# Side-chain swaps in a minibinder against an AbiEi family antitoxin

The target is a type IV toxin-antitoxin system AbiEi family antitoxin domain-containing protein from Bacteroidales.

Target sequence: METNKDMLKDGFIKSRDTDKKSYRKLLHATKVGEVTRLKRGVYATEDALANTMIDVEKIVPGGILCLYSAWNFYEMTTQTPSAYFIAINRDRKVVVPDFPDIQLVYQNANILSIGCIETQIQDFKVSIYNKERCVCDAIKYRNKIGIDVMAEVLSSYLKASGRNIELLRTYAEQLRVLSSLRRYLEIQL

Starting binder sequence: MTEEERRAIGRAAYEFYEKWIEENAALVERLKKEARERGDKEAASEYWNLLGDYYDGYYQAGRYLSR

Computed backbone of the complex, before any changes:
């Protein structure tokens, strides 16, 4: 792999861009798990795969990046997401591919859009929940994610510039987590 | 409906969610894990969301009672 640095472009390798010797090294690297074949003629290192954002809208139209994925984007947790967490309307049926790993998070229509914004992640336009919704979700899902993760997200939000406590309170009321939010705020302050 | 009747319904809902979680959460978590291991992503997703729904129901019932 060190001798193959010149054929890597951001951790991606097209077989058409390799000579015969480099191609054999690429096939060996794939066999031993150092590189993954994405499709015919296209390979990636594990680091490139771990750092590559997907085109969420293409794979899950109307999907909204949430929970661990959104917390990671805002640097509100130290945990790397195990999958792309994507919120969708509960009534939708979506067939997700084998790769990448996707965790669908089903939401009732009345709360799905609360805090949804568009942003750019790498080269893709992505729908994502804003920070205030992220805090509310951390509280809502605390029994699945653990109190420590929820506290980490809340603490990160409170320390950041640009926080909007009134918006947070409004979302917390709409998501029915306001009483829990008040309690955890008292503990943090 | 009287205030006492409302509280009794809320208590019943709270106890329903509590009992379900105590009895089934570990099983559903195992089923989710097994579904992911066999590549059944739809089943794994449904189990993950089922757990979320019951934890949310438990929280909402408890919030209702604390009024």
């Amino acid at each position: 792999m060190e001798t193959n640095k010149d054929m890597l472009k951001d951790g991606f390798i097209k077989s058409r861009d390799t000579d015969k010797k480099s191609y054999r090294k690429l096939l060996h690297a794939t066999k031993v798990g150092e590189v993954t074949r994405l499709k015919r003629g296209v390979y990636a290192t594990e680091d490139a795969l771990a750092n590559t954002m997907i085109d969420v809208e293409k794979i899950v139209p109307g999907g909204i990046l949430c929970l661990y994925s959104a917390w990671n984007f805002y640097e509100m947790t130290t945990q790397t997401p195990s999958a792309y967490f994507i919120a969708i309307n509960r009534d939708r049926k979506v067939v997700v591919p084998d790769f990448p790993d996707i965790q669908l998070v089903y939401q009732n229509a009345n709360i799905l859009s609360i805090g949804c914004i568009e942003t750019q992640i790498q080269d893709f336009k992505v729908s994502i929940y804003n920070k205030e919704r992220c805090v509310c979700d951390a509280i809502k899902y605390r029994n699945k994610i653990g109190i420590d993760v929820m506290a980490e997200v809340l603490s990160s939000y409170l320390k950041a510039s640009g926080r909007n406590i009134e918006l947070l309170r409004t979302y917390a009321e709409q998501l029915r987590v306001l009483s829990s939010l008040r309690r955890y705020l008292e503990i943090q302050l | 409906m009287t205030e006492e009747e409302r509280r009794a319904i809320g208590r019943a809902a709270y106890e329903f969610y509590e009992k379900w979680i105590e009895e089934n959460a570990a099983l559903v978590e195992r089923l989710k894990k097994e579904a992911r291991e066999r590549g059944d992503k739809e089943a794994a997703s449904e189990y993950w969301n089922l757990l979320g729904d019951y934890y949310d129901g438990y929280y909402q019932a408890g919030r209702y009672l604390s009024r």

All structures and binding effects described here are computed predictions, not measurements.

## Trial 1: K32E, G52A

The swaps replace binder Lys32 in helix 1 and Gly52 in helix 2, whose contacts are unknown because the starting design cannot be placed reliably. The modelled interaction gets much stronger. Glu32 forms a salt bridge with target Lys144, and Ala52 rests against target Tyr141. Charge pairing and a helix-favoring methyl group may both contribute. This variant becomes the parent sequence.

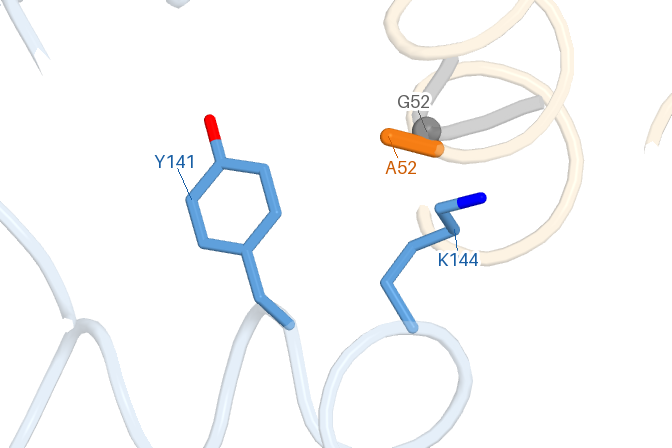
G52A, with the old residue gray, the new one orange, and target Tyr141 and Lys144 blue. Throughout, dashed lines are the polar contacts of just the one model drawn; the description keeps to bonds found in a majority of the models.

## Trial 2: E46Q, N49W, D53Q

In helix 2, Glu46 grazes target Tyr106, Asn49 hydrogen-bonds to the target backbone at Leu104 and Tyr106, and Asp53 pairs with target Arg90. Swapping all three is predicted to weaken binding greatly. No reliable pose remains, perhaps because tryptophan crowds the target strand while glutamine removes a salt bridge. The parent sequence stays.

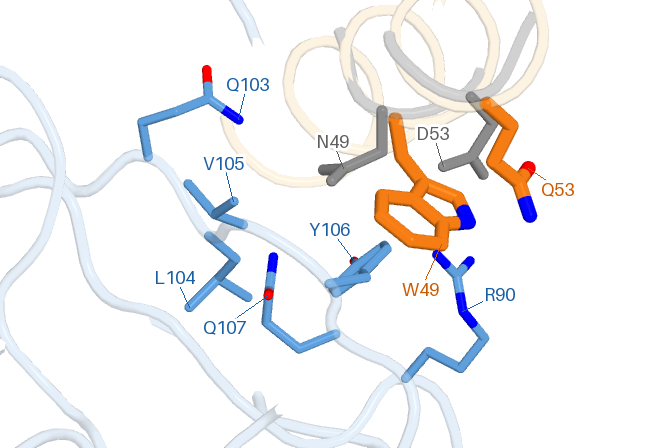
N49W and D53Q overlaid on the parent pose, near target Arg90, Leu104 and Tyr106.

## Trial 3: R36S, A44Y

Arg36 in helix 1 hydrogen-bonds to target Gln103, while Ala44 in helix 2 has no lasting contact. These swaps are expected to hurt and are dropped. Ser36 loses the bond, and Tyr44 leans on Gln103 instead. The new packing may be poor compensation for that polar contact.

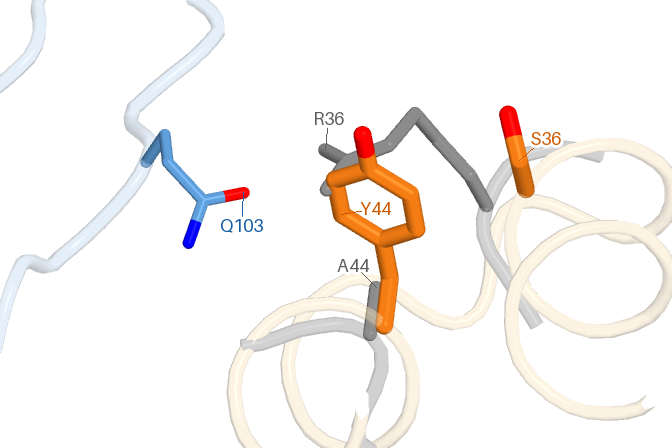
R36S and A44Y beside target Gln103.

## Trial 4: R63D

Arg63, late in helix 2, lies near another positive residue, target Arg176. Reversing its charge is predicted to strengthen binding greatly. Asp63 touches target Ser179 and forms a salt bridge with target Arg183, so attraction probably replaces repulsion at this basic patch. R63D joins the parent sequence.

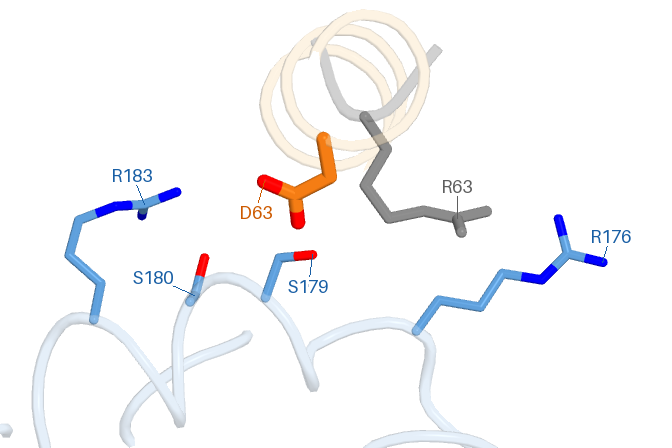
R63D with target Arg176, Ser179 and Arg183.

## Trial 5: W48F

Trp48 in helix 2 nestles among target Leu67, Gln103, Val105, Tyr141 and Lys144. With phenylalanine, the modelled interaction gets much weaker. The smaller ring reaches target Phe85 but loses Leu67, Val105 and Tyr141, suggesting that it cannot span the pocket. Trp48 stays.

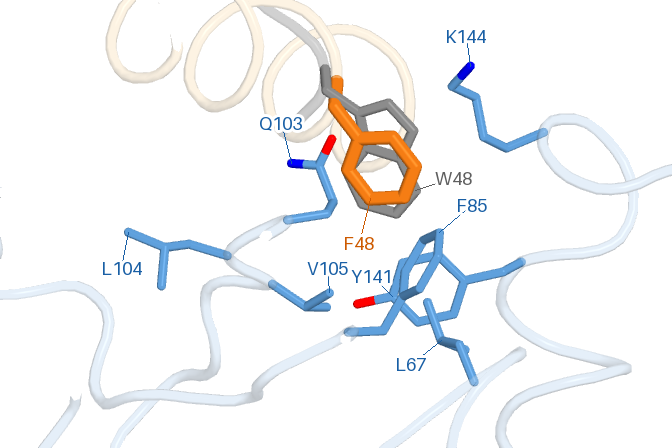
W48F among target Leu67, Phe85, Val105 and Tyr141.

## Trial 6: A52I, Y55F

Binder Ala52 touches target Tyr141 and Lys144, and Tyr55, one turn along, meets target Asn143. The pair of swaps is expected to hurt badly and is discarded. Both new residues keep those partners, but binder Asp56 and Asp63 lose their salt bridges. Bulkier isoleucine may shift the helix, though the missing tyrosine hydroxyl could also matter.

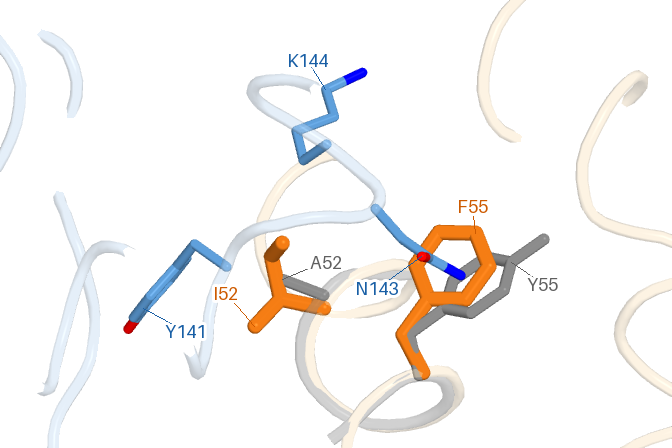
A52I and Y55F against target Tyr141, Asn143 and Lys144.

## Trial 7: W48H

Histidine replaces binder Trp48 in the pocket around target Val105 and Tyr141. Predicted binding weakens sharply, so tryptophan is retained. The variant has no dependable placement, plausibly because a smaller, more polar ring cannot supply the same hydrophobic surface.

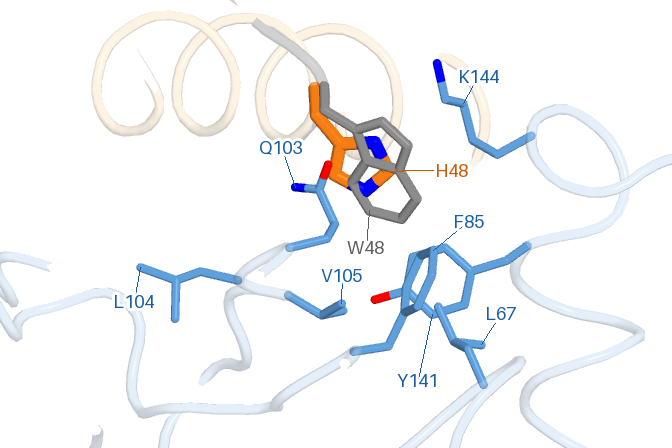
W48H overlaid on the parent pose, among target Leu67, Val105, Tyr141 and Lys144.

## Trial 8: A52M

Methionine takes the place of binder Ala52 against target Tyr141 and Lys144. The modelled interaction becomes far weaker, and the swap is rejected. Met52 keeps both neighbors, but binder Asp63 loses its salt bridge, and binder Arg67 approaches the like-charged target Arg176. Extra bulk may again disturb how the helix sits.

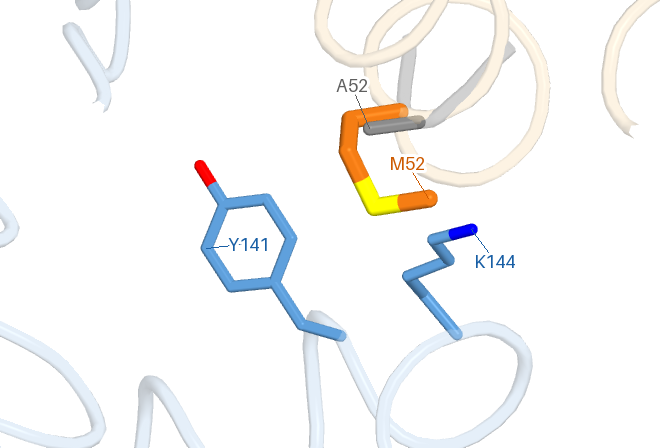
A52M beside target Tyr141 and Lys144.

## Trial 9: E46Y

Binder Glu46 only brushes target Tyr106. Tyrosine leaves predicted binding about the same. Tyr46 finds no steady partner, which suggests a peripheral position. The parent sequence keeps glutamate.

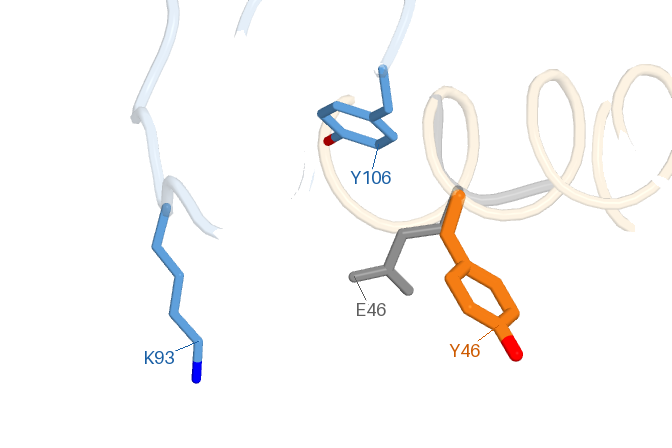
E46Y near target Lys93 and Tyr106.

## Trial 10: N49I, D63Q

Binder Asn49 bonds to the backbone of the target strand, and binder Asp63 pairs with target Arg183. Together, the swaps are expected to hurt severely, and neither is kept. The model yields no trustworthy pose. Losing the hydrogen bonds, the negative charge or both could be responsible.

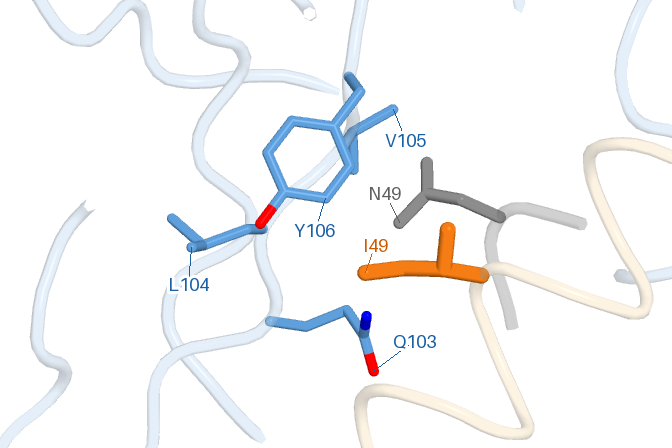
N49I along target Gln103 to Tyr106.

## Trial 11: A52D

This swap puts a charge where binder Ala52 meets target Tyr141 and Lys144. It is predicted to weaken binding greatly, leaving the pose unresolved. Despite the nearby lysine, this spot probably offers too little room or water for a carboxylate. Ala52 remains.

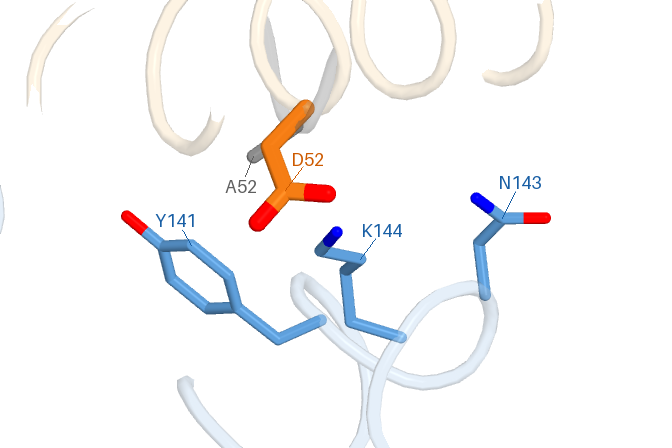
A52D with target Tyr141, Asn143 and Lys144.

## Trial 12: G62K

Gly62, late in helix 2, makes no persistent target contact. With lysine, the modelled interaction gets weaker, so glycine stays. Lys62 also lacks a partner, while binder Leu51 gains contact with target Lys144. The contacts do not explain the loss.

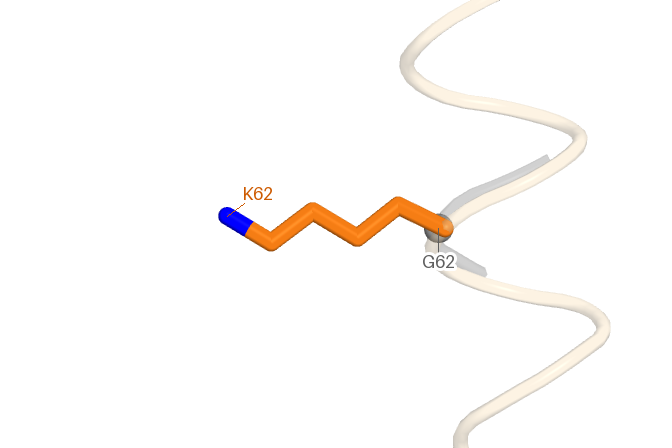
G62K, with no target residue close enough to draw.

## Trial 13: K41L, D56L

Lys41, early in helix 2, touches target Val96 and Asp98 and pairs with target Asp101. Binder Asp56 pairs with target Lys140. The two leucines are expected to hurt substantially and are set aside. No convincing pose emerges, possibly because two salt bridges disappear at once.

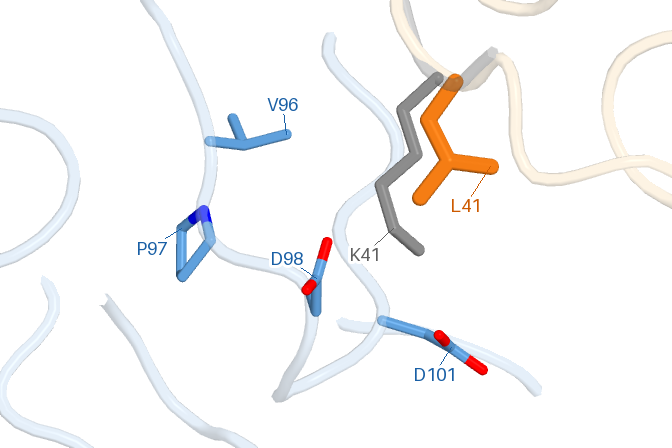
K41L overlaid on the parent pose, near target Val96, Asp98 and Asp101.

## Trial 14: K41F, E42N, D53E

Binder Lys41 meets the target loop carrying Asp101, neighboring Glu42 has no steady partner, and binder Asp53 pairs with target Arg90. The combination is predicted to strengthen binding. Phe41 lies against target Asp98, Pro100, Asp101 and Ile102, and Asn42 hydrogen-bonds to the target backbone at Val94 and Val96. Glu53 only skims Arg90.

Binder Arg36 and Ser45 also gain bonds to the target backbone, although binder Asp63 loses its salt bridge. A closer fit along the loop and strand may outweigh the lost charge pairs. All three swaps enter the parent sequence.

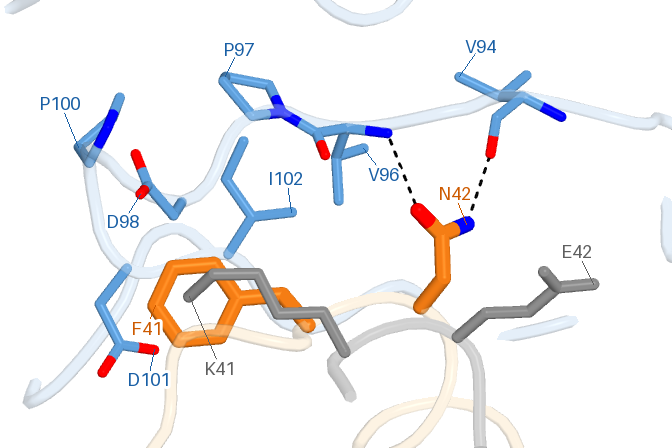
K41F and E42N with target Val94, Val96, Asp98, Pro100 and Ile102.

## Trial 15: R36G, N42D

Binder Arg36 now engages target Asp101, Ile102 and Gln103, while binder Asn42 bonds to target Val94 and Val96. The modelled interaction gets much weaker, and both swaps are dropped. Gly36 holds no contact, Asp42 keeps only the Val96 bond, and binder Phe41 loses some packing. Both swaps remove hydrogen-bond donors, which likely loosens this end of the interface.

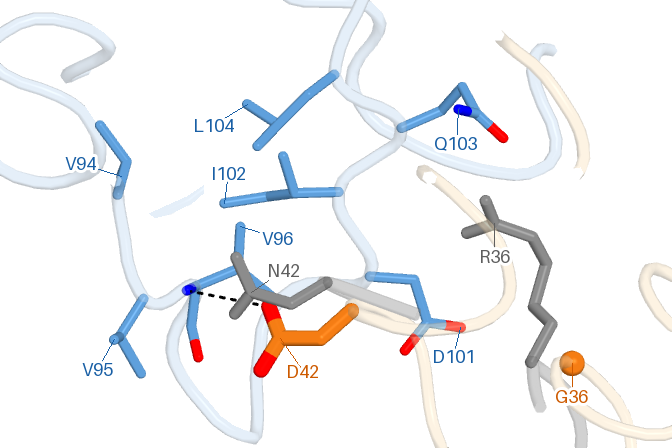
R36G and N42D near target Val94, Val96, Asp101 and Gln103.

## Trial 16: N42P

Proline replaces binder Asn42, which bonds to the target loop's backbone. This is expected to hurt considerably. Pro42 touches target Val96 without those bonds, and binder Arg36 and Phe41 lose contacts too. The asparagine amide appears to support the surrounding fit and is retained.

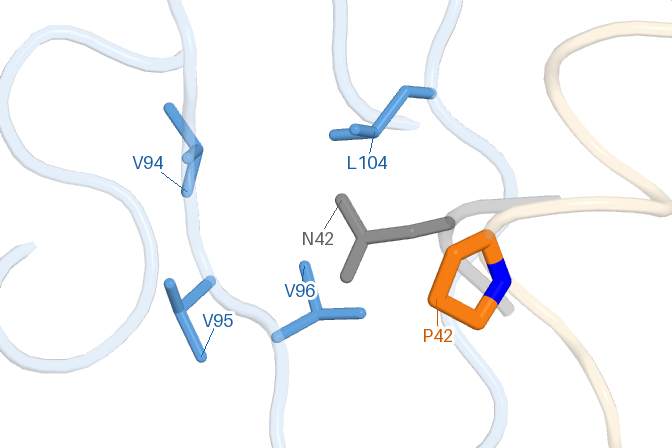
N42P beside target Val94, Val95 and Val96.

## Trial 17: F41M, N49V

Binder Phe41 covers the target loop around Pro100, and binder Asn49 bonds to target Leu104 and Tyr106. Predicted binding is essentially unchanged, so the parent sequence stands. Met41 moves to target Gln103, and Val49 touches target Val105 and Tyr106 without hydrogen bonds. Binder Asp63 regains its salt bridge, which may offset the losses.

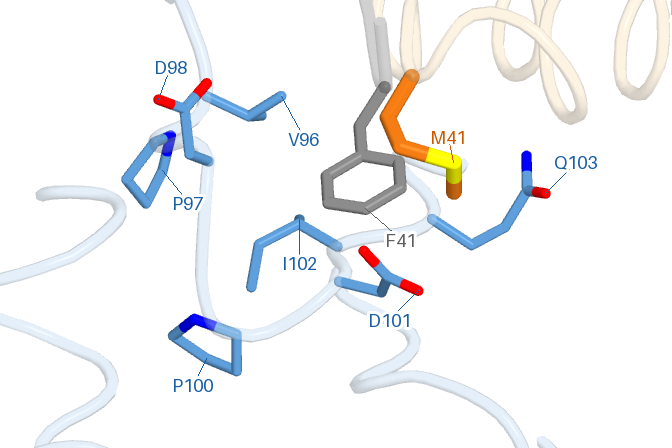
F41M with target Asp98, Pro100, Ile102 and Gln103.

## Trial 18: W20F, N49S, E53D

Trp20 in helix 1 has no regular target contact, binder Asn49 bonds to the target strand, and binder Glu53 grazes target Arg90. These swaps are predicted to weaken binding and are not kept. Phe20 remains unengaged, Asp53 restores the Arg90 salt bridge, and Ser49 merely touches target Tyr106. Serine loses the backbone bonds and also the target Val105 packing that valine keeps, which may explain the decline, though its effect is not isolated.

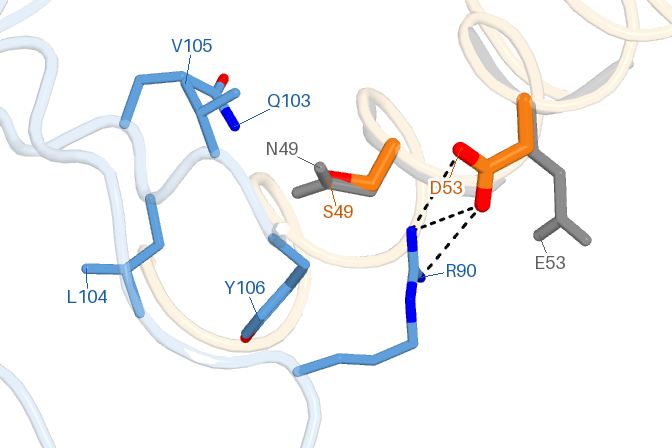
N49S and E53D near target Arg90, Val105 and Tyr106.

## The final design and what the predictions favor

The top-ranked variant comes from trial 14 and carries K32E, K41F, E42N, G52A, D53E and R63D. Its modelled interaction is much stronger than that of the starting design.

Final binder sequence: MTEEERRAIGRAAYEFYEKWIEENAALVERLEKEARERGDFNAASEYWNLLAEYYDGYYQAGDYLSR

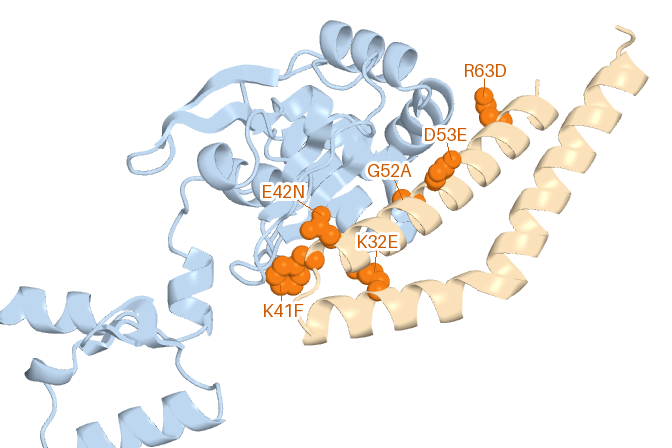
The final complex, with the target pale blue, the binder pale orange, and side chains that differ from the start as orange spheres.

The predictions favor an interface carried by helix 2, with tryptophan at binder position 48 filling the pocket and a small alanine at 52 against target Tyr141. Acidic binder residues suit the target's basic regions: Glu32 faces Lys144, Asp56 faces Lys140, and Asp63 hydrogen-bonds to Ser179 near the target's arginines.

Along the target loop and strand, the models favor hydrogen bonds to backbone from binder Arg36, Asn42, Ser45 and Asn49, with Phe41 providing packing. Much of this evidence comes from combined swaps, and Met41 together with Val49 is tolerated.

The predictions argue against smaller rings at binder position 48, bulk or negative charge at 52, proline at 42, lysine at 62 and arginine at 63.